# Tuning a nanobody against HflC, round by round

An arginine sits on a helix of HflC, a protease regulator of the stomatin/prohibitin superfamily from Pseudomonadota. Its long side chain offers a binder both a positive tip and a greasy stem to lean on. Around it lie acidic residues and a small hydrophobic patch, and together they form the site our nanobody faces.

Target sequence: MQLVDLRLQAVEVSGQEILTKDRVSLRINLSASYRVLDPEKAVLKLGKYAEFIYRELQLRLREVVGTQSLDVLLEDKDSLNLGIARDVREKLAQYGIEIATVGVKDIILPGDMKQILNQVVEAQKESEANLIKRREETQAMRSLHNTAKMMENNRVLMRLKELEALERVTARIDKIYVYGGLEGVLNNLVKLKPSGSS

Starting nanobody: QVQLQESGGGSVQAGGSLTLSCAASGYTLSTYAVGWFRQAPGKENEGVAAITITGKRITYADSVKGRFTISRDNAKDTVYLRMNSLKPEDTAIYYCASARFIAGLDPEYDYWGQGTQVTVSS

Predicted structure:
Amino acid sequence: MQLVDLRLQAVEVSGQEILTKDRVSLRINLSASYRVLDPEKAVLKLGKYAEFIYRELQLRLREVVGTQSLDVLLEDKDSLNLGIARDVREKLAQYGIEIATVGVKDIILPGDMKQILNQVVEAQKESEANLIKRREETQAMRSLHNTAKMMENNRVLMRLKELEALERVTARIDKIYVYGGLEGVLNNLVKLKPSGSS
Amino acid sequence: QVQLQESGGGSVQAGGSLTLSCAASGYTLSTYAVGWFRQAPGKENEGVAAITITGKRITYADSVKGRFTISRDNAKDTVYLRMNSLKPEDTAIYYCASARFIAGLDPEYDYWGQGTQVTVSS
């Protein structure tokens, strides 16, 4: 003879470490409540119905976490609750057991993952700040461009650019010219090729 | 015996609007995530919009953001896709799909409707 409690009872699924779809390891706690509506079915078909209920909840929790990304799990826990409850109710109804509530209590991120997520947020804020700076730099460049365009027909400006280009070239030429006068300097530089073609 | 049925398709001029509906028989759609997909002739099936069981998370394809709105009415057990500012490239067969937990644009949905034709003329 087995006594069956027909009152609403709580069950906790705790300490489960589960990988999400996007491979984040989480610890998740689930709380549920149930009652036995038909004790004959529950005892005769399951035997240890409390253990079966626990295992069924655990299986569904692992399935839902494994098929969802971290973002979905954090943004819409109510959808997780409703989906788990739907599936478990369907399964357990045939055994005379009613699930009243199901709730994901806690989603616990690993400490290193919290740090990584904070770094992503900080990088996004820095990226937004850099975009603002780039827009200000672009506006400044557009102002300089407009000024340059107003002065575009000025032959003095074109002459200055030509002198700047010549200055860069002569700096390189000056080095080569200085090194060509001594044997020791020649040995420290790439060998000069004789003018062969012609 | 689970069936999804789309309705509201038809022909419309470019810039026009249509609202598609998705309803289920054999189960309660309001406890499932729902997605809308489309397939134009000669193209692959493309996810358009998805909504979670609660409606709190909604995802749109980039090609329809700002023009399409997915919503659900749990009292009527119906999911809608409101399509505004329609373009000729939106011409396709539109499918409703439901899933236990998926709320994305990937076609990993459990139940699919038969589709409804949407044609957008220039």
């Amino acid at each position: 003879m087995q006594l069956v409690d027909l009152r609403l009872q709580a069950v906790e699924v705790s300490g489960q470490e589960i990988l999400t779809k996007d491979r984040v390891s989480l610890r998740i706690n689930l709380s549920a409540s149930y009652r036995v509506l038909d004790p004959e079915k529950a005892v005769l078909k399951l035997g240890k119905y409390a253990e079966f209920i626990y295992r069924e909840l655990q299986l569904r929790l692992r399935e839902v976490v494994g098929t969802q990304s971290l973002d979905v799990l954090l943004e819409d826990k109510d959808s997780l609750n409703l989906g788990i409850a739907r599936d478990v109710r369907e399964k357990l109804a045939q055994y005379g057991i009613e699930i009243a509530t199901v709730g994901v209590k806690d989603i616990i991120l690993p400490g290193d993952m919290k740090q990584i997520l904070n770094q992503v947020v900080e990088a996004q804020k820095e990226s937004e700040a850099n975009l603002i700076k780039r827009r200000e730099e672009t506006q400044a460049m557009r102002s300089l461009h407009n000024t340059a365009k107003m002065m575009e027909n000025n032959r003095v400006l074109m002459r200055l650019k030509e002198l700047e280009a010549l200055e860069r070239v002569t700096a390189r030429i000056d080095k080569i010219y200085v090194y060509g006068g001594l044997e020791g300097v020649l040995n420290n530089l790439v060998k000069l090729k004789p003018s062969g073609s012609s | 015996q689970v069936q999804l049925q789309e309705s509201g398709g038809g022909s419309v001029q470019a810039g026009g609007s249509l609202t598609l509906s998705c309803a289920a028989s054999g189960y309660t759609l309001s406890t499932y995530a729902v997605g809308w997909f489309r397939q134009a002739p000669g193209k692959e099936n493309e996810g358009v919009a998805a909504i979670t069981i609660t409606g709190k998370r909604i995802t749109y394809a980039d090609s329809v953001k700002g023009r399409f709105t997915i919503s659900r009415d749990n009292a009527k057990d119906t999911v809608y896709l409101r399509m505004n500012s329609l373009k000729p490239e939106d011409t396709a067969i539109y499918y409703c799909a439901s899933a236990r937990f998926i709320a994305g644009l990937d076609p990993e949905y459990d139940y699919w409707g038969q589709g409804t034709q949407v044609t957008v003329s220039s």

Every structure and outcome here is a model's prediction, unverified by experiment. Numbering runs sequentially along each chain, without an antibody scheme.

In the starting model, the nanobody's CDR1 loop rests against that arginine, the target's R86. CDR2 meets the target from V72 to L82, while CDR3 reaches target E63, V64, Q68 and D87. Each round applies script-chosen mutations to the running best nanobody.

## Round 1: T52R and I53R

Problem: Should T52R with I53R, both in CDR2, be considered a downgrade from the running best?

Solution: Yes, a large predicted downgrade. T52 normally hydrogen-bonds to target D76, and I53 nestles against target S79 and L82. The variant cannot be placed reliably. Arginines may be too bulky here, despite the nearby acids.

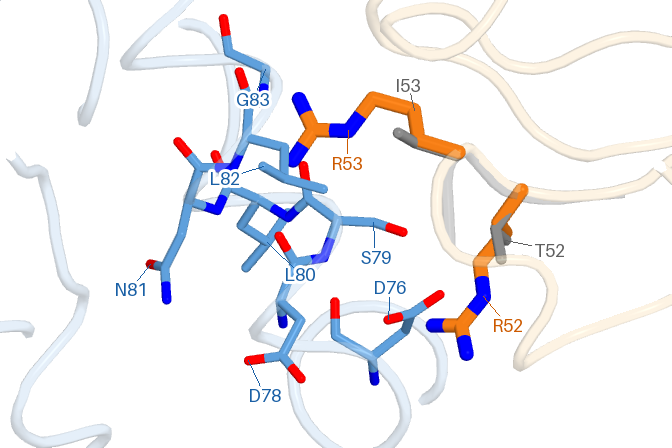
T52R and I53R laid onto the earlier pose near target D76, S79 and L82, with old side chains gray, new ones orange and target residues blue. Dashes in these pictures mark polar contacts in a single prediction; the discussion ignores those that don't recur across predictions.

## Round 2: T31I and I102R

Problem: Would adopting T31I in CDR1 and I102R in CDR3 improve our hit?

Solution: No, the model sees a major setback. T31 leans on target R86 and hydrogen-bonds to it through the backbone, while I102 grazes target Q68. With no trustworthy pose for the variant, neither mutation can be singled out.

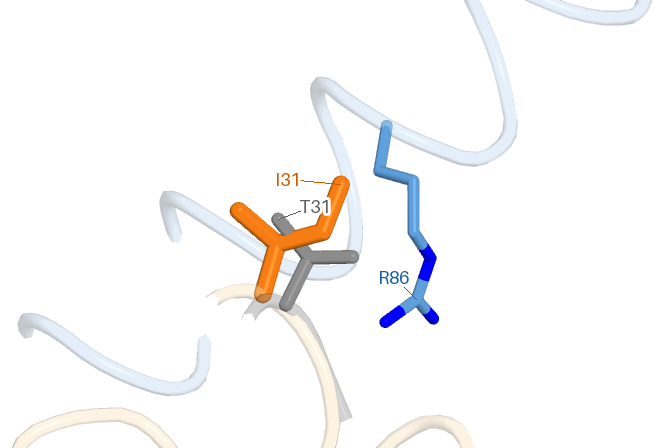
T31I beside target R86.

## Round 3: T31E and R57H

Problem: Do T31E in CDR1 and R57H in CDR2 damage binding?

Solution: They don't; predicted binding improves, and both are carried forward. E31 keeps threonine's contacts with target R86 and may suit that positive neighborhood, though target E90 is also close. H57 still lies against target V72, and trades arginine's salt bridge to target E75 for a hydrogen bond and close packing. Either could supply the gain.

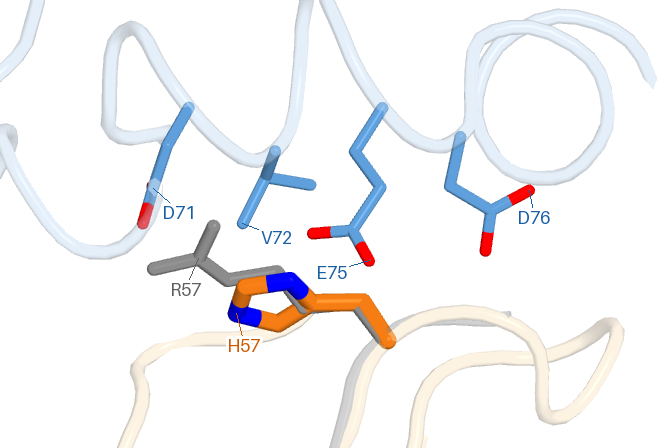
R57H near target V72 and E75, with the old binder laid onto the new pose.

## Round 4: E31T and T52R

Problem: Would E31T with T52R make a stronger or a weaker candidate?

Solution: Weaker, the model suggests. The restored T31 still holds target R86, and R52 forms salt bridges with target E75 and D76. But the nanobody's T54 loses its hold on D76, and I53 its backbone hydrogen bond to target S79. Arginine seems to gain its contacts at its neighbors' expense, though losing E31 may also count.

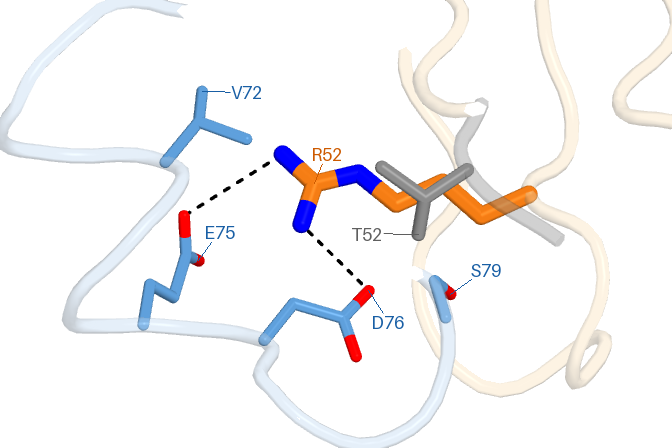
T52R among target V72, E75, D76 and S79.

## Round 5: E31K and Y32D

Problem: Which direction does binding move with E31K and Y32D in CDR1?

Solution: Sharply downward, by prediction. E31 and Y32 both rest against target R86, and their replacements yield no dependable pose. Lysine could be repelled by that arginine, while aspartate lacks tyrosine's broad packing surface.

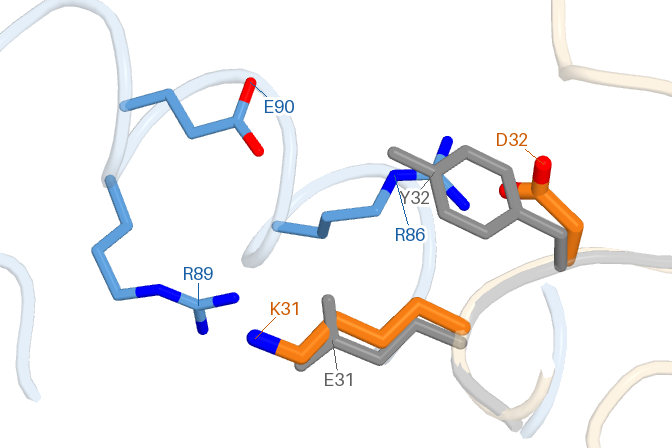
E31K and Y32D laid onto the earlier pose near target R86, R89 and E90.

## Round 6: T52N and D106L

Problem: Is T52N, paired with D106L in CDR3, a step down from the running best?

Solution: Yes, a steep one in the model. T52 hydrogen-bonds to target D76, and D106 forms a salt bridge with target K21. Leucine cannot make that bridge, and asparagine may fit less neatly than threonine, but the pose is too uncertain to tell.

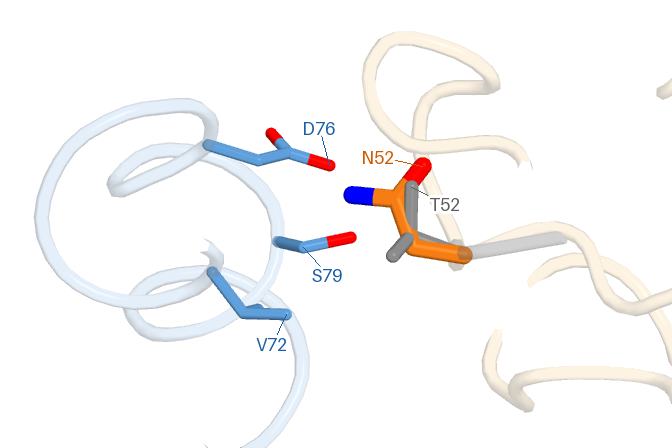
T52N laid onto the earlier pose near target V72, D76 and S79.

## Round 7: E31H and E108G

Problem: Would switching to E31H, with E108G in CDR3, improve our hit?

Solution: No, it is a predicted setback. H31 keeps the contacts with target R86 but drops the negative charge. G108 gives up a faint touch on target K21, and the nanobody's F101 slips off target I84. Removing acids near basic target residues may be the cost.

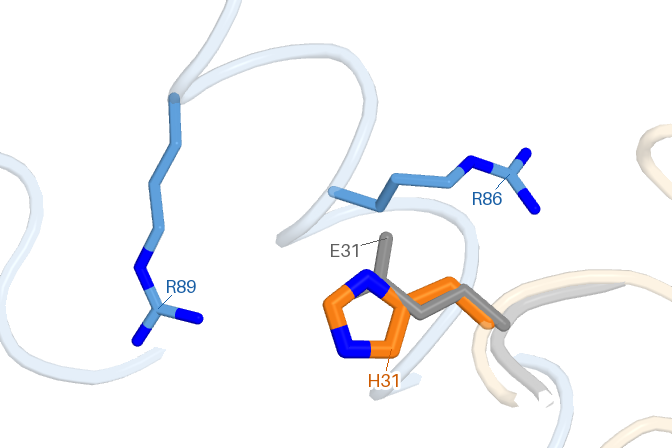
E31H beside target R86 and R89.

## Round 8: Y32L and H57K

Problem: Do Y32L and H57K harm binding?

Solution: They do; modelled binding suffers. L32 only skims target R86, where tyrosine lay against it. K57 stays on target V72 and forms a salt bridge with target E75. Elsewhere, the nanobody's Y27 and R100 pick up target E90, but R100 loses target E63 and I53 loosens from target S79. The new contacts apparently fail to cover the losses.

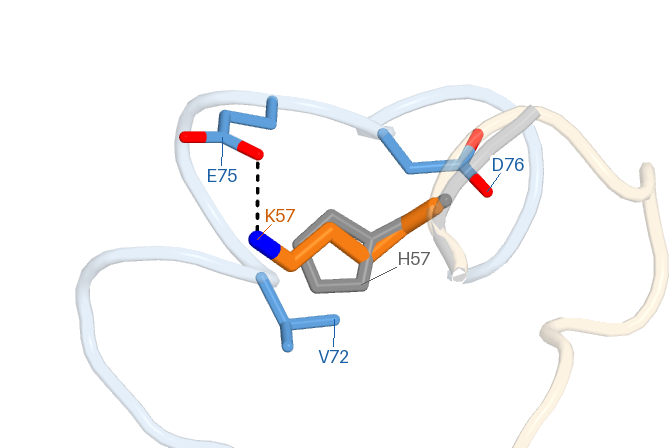
H57K near target V72 and E75, with the old binder laid onto the new pose.

## Round 9: T52I and F101N

Problem: Is the candidate stronger or weaker with T52I in CDR2 and F101N in CDR3?

Solution: Much weaker, the prediction says. Isoleucine lacks the hydroxyl that T52 offers target D76. Small, polar asparagine replaces a ring that covers target V64, Q68, G83 and I84. Either loss might explain why the model finds no convincing placement.

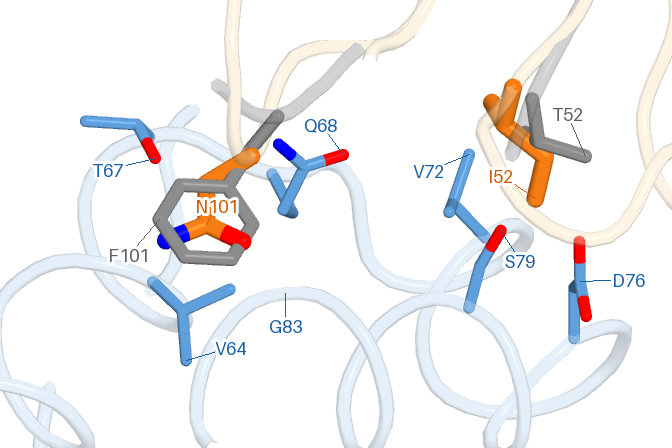
T52I and F101N laid onto the earlier pose near target V64, Q68, D76 and G83.

## Round 10: R100S and F101G

Problem: Where does binding go with R100S and F101G in CDR3?

Solution: Far downward, as computed. R100 lies along target R86 and forms salt bridges with target E63 and D87. S100 manages only hydrogen bonds, to target R60 and D87. G101 has a backbone hydrogen bond to target Q68, but no side chain for the hydrophobic patch. Polar contacts this small seem poor compensation.

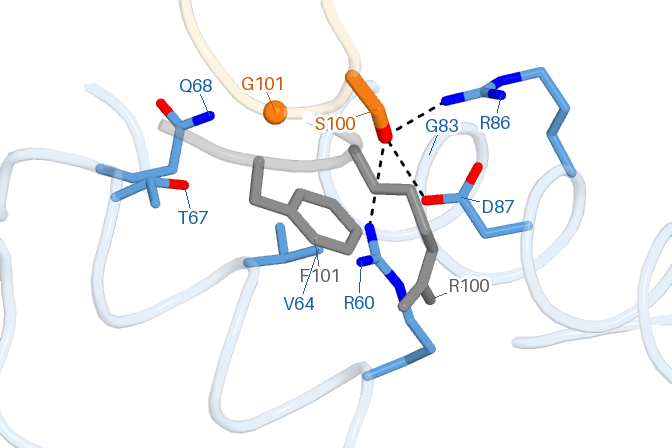
R100S and F101G near target R60, V64, Q68, R86 and D87.

## Round 11: I102Y and P107G

Problem: Should I102Y with P107G, both in CDR3, count as a downgrade?

Solution: No, a large predicted upgrade, and both join the running best. Like isoleucine in the previous best, Y102 lies against target V72 with a backbone hydrogen bond to target Q68. Position 107 has no lasting target contact either way, and D106 loses its bridge to target K21. These contacts don't explain the gain; a better-fitting ring or a more pliable loop might.

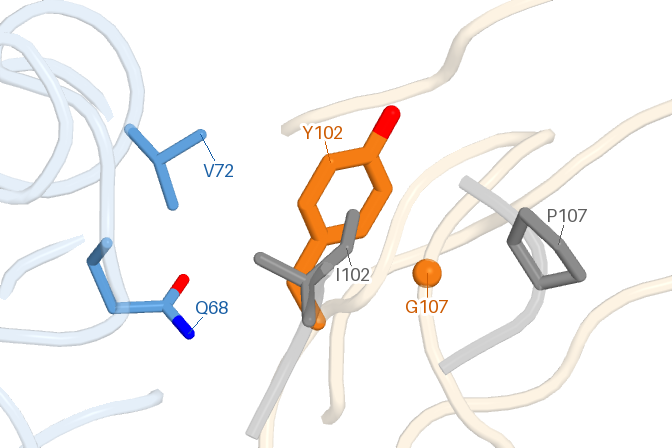
I102Y beside target Q68 and V72.

## Round 12: R100F and Y102F

Problem: Would trading the running best for R100F with Y102F improve our hit?

Solution: No, a severe setback is expected. F100 still leans on target R86 but cannot pair with target E63 or D87. F102 keeps tyrosine's contacts. The nanobody's E31 also loses a salt bridge to target R89 that the running best now shows. The missing charge at 100 is the likelier cause, though it isn't tested alone.

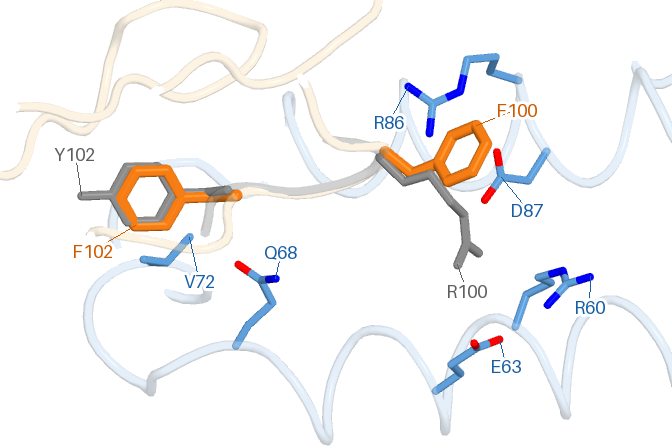
R100F and Y102F near target E63, Q68, V72, R86 and D87.

## Round 13: F101Y and Y102Q

Problem: Do F101Y and Y102Q damage binding?

Solution: They do; predicted binding suffers badly. Y101 stays on the hydrophobic patch and adds hydrogen bonds to target D87 and the backbone of target G83 and I84. Q102 retains target Q68 and V72, yet the nanobody shifts. Accommodating the hydroxyl at 101 or losing the ring at 102 may disturb the fit.

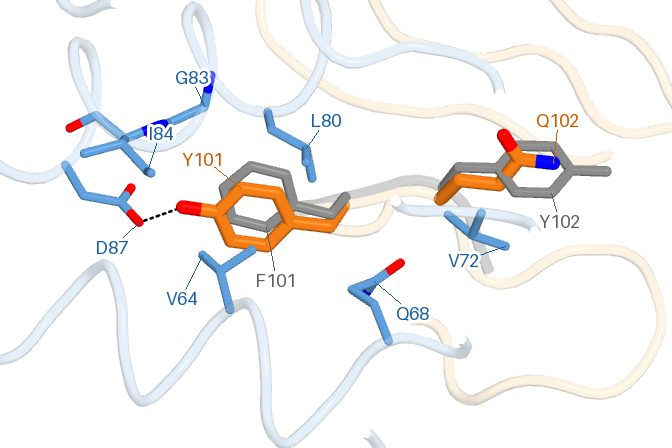
F101Y and Y102Q near target V64, V72, I84 and D87, with the old binder laid onto the new pose.

## Round 14: K56S and R100L

Problem: Would K56S in CDR2 with R100L make a stronger or a weaker candidate?

Solution: Far weaker, in the model's view. S56 still touches target D76 but forfeits lysine's salt bridge to target D78. L100 rests on target R86 and D87 with no charge to offer. The pose moves, and the nanobody's E31 switches its bridge from target R89 to R86. Both mutations remove a cation from beside target acids, a plausible cost.

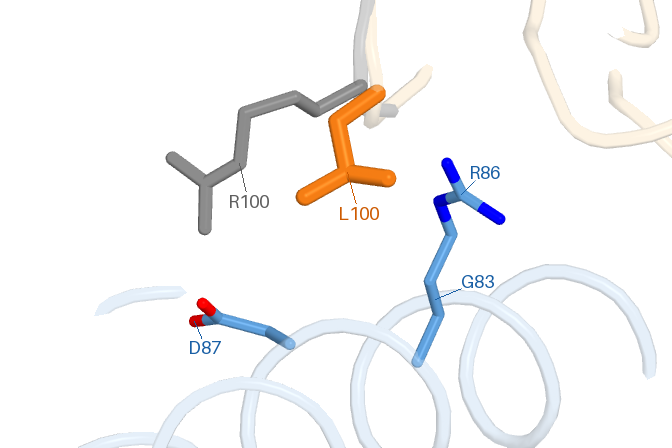
R100L near target G83, R86 and D87, with the old binder laid onto the new pose.

## Round 15: T54H and R100E

Problem: Which way does binding move with T54H in CDR2 and R100E?

Solution: Steeply downward, by prediction. Compact T54 tucks against target D76, D78 and S79, hydrogen-bonding to D76 and S79. No credible pose emerges for the variant. Histidine may crowd that spot, and E100 would face like charges in target E63 and D87.

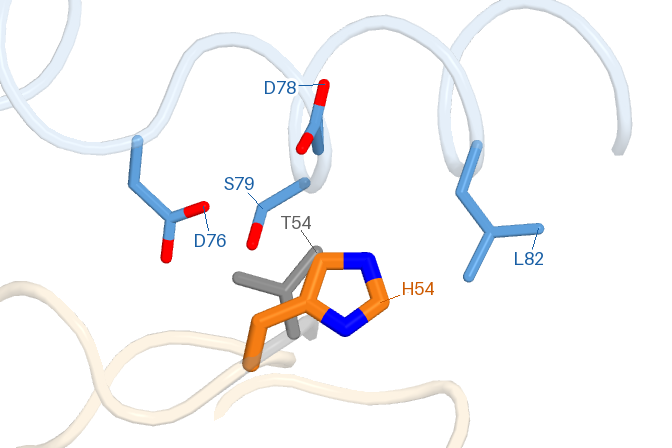
T54H near target D76, D78, S79 and L82.

## Round 16: G55A and R100I

Problem: Is G55A in CDR2, combined with R100I, a downgrade?

Solution: Yes, a big computed downgrade. A55 brushes target D76 just as glycine does. I100 touches target G83 but abandons arginine's salt bridges and its hold on target R86. The nanobody's E31 and Y32 form new bonds to R86, apparently without making up for it.

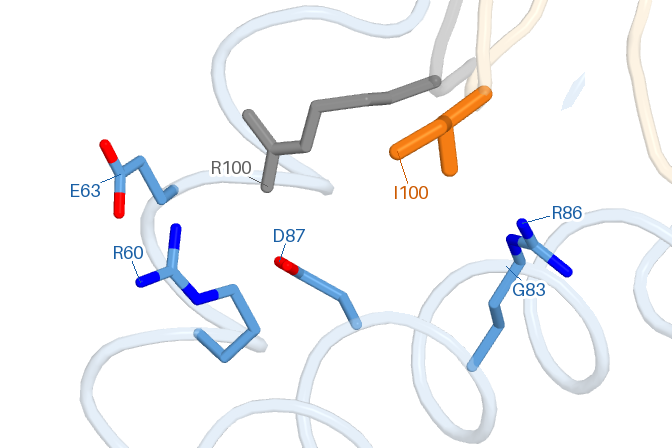
R100I among target E63, G83, R86 and D87.

## Round 17: Y32I and Y102L

Problem: Would moving to Y32I with Y102L improve our hit?

Solution: No, the model predicts a heavy setback. I32 nearly loses touch with target R86, as leucine did. L102 lies against target Q68, V72, S79 and L80 but lacks the backbone hydrogen bond to Q68. Touching more residues seems not to replace what the tyrosines provide.

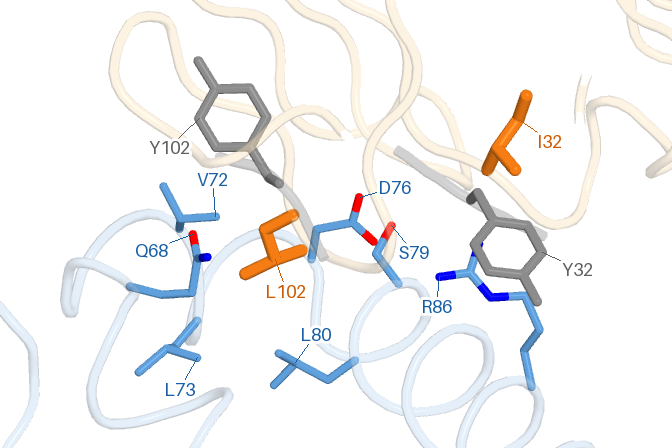
Y32I and Y102L near target Q68, V72, L80 and R86.

## Round 18: E31A and I53A

Problem: Do E31A and I53A hurt binding?

Solution: They do; expected binding falls. A31 keeps the backbone hydrogen bond to target R86, but loses the packing there and the bridge to target R89. A53 scarcely reaches target S79 and L82, and the nanobody's T54 loses its hydrogen bonds to S79. Alanine looks too short to support these contacts.

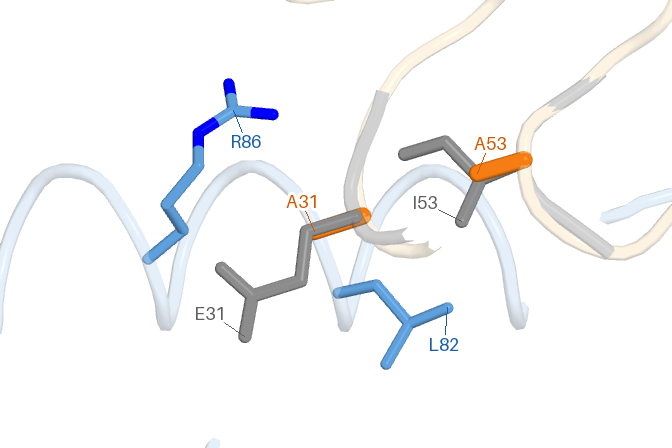
E31A and I53A near target L82 and R86, with the old binder laid onto the new pose.

## What this target wants

The overall best is the round 11 design, carrying T31E, R57H, I102Y and P107G. It is predicted to be far better than the start, with a confidently modelled interface.

Final nanobody: QVQLQESGGGSVQAGGSLTLSCAASGYTLSEYAVGWFRQAPGKENEGVAAITITGKHITYADSVKGRFTISRDNAKDTVYLRMNSLKPEDTAIYYCASARFYAGLDGEYDYWGQGTQVTVSS

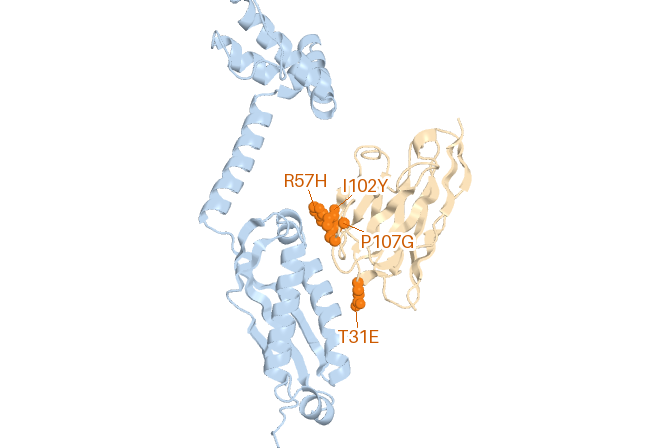
The final complex, with the target pale blue, the binder pale orange and side chains that differ from the start as orange spheres.

Because mutations come in pairs, individual preferences are inferences. In CDR1, the predictions favor an acid at 31 near target R86 and R89, and tyrosine at 32 against R86.

In CDR2, they favor compact threonines at 52 and 54 for hydrogen bonds to target D76 and S79, with hydrophobic I53 against target L82. K56 pairs with target D78, and H57 sits against target V72 and E75.

In CDR3, they favor arginine at 100 to reach target E63 and D87, despite the target's nearby R60 and R86. Every variant replacing it fares far worse in the model. Phenylalanine at 101 covers target V64, G83 and I84, and tyrosine at 102, accompanied by glycine at 107, meets target Q68 and V72.

The predictions argue against enlarging 52 or 54, shrinking 53, removing the charge at 100, or giving up the rings at 32, 101 and 102. They also warn against adding a salt bridge or hydrogen bond if it unseats the contacts around it.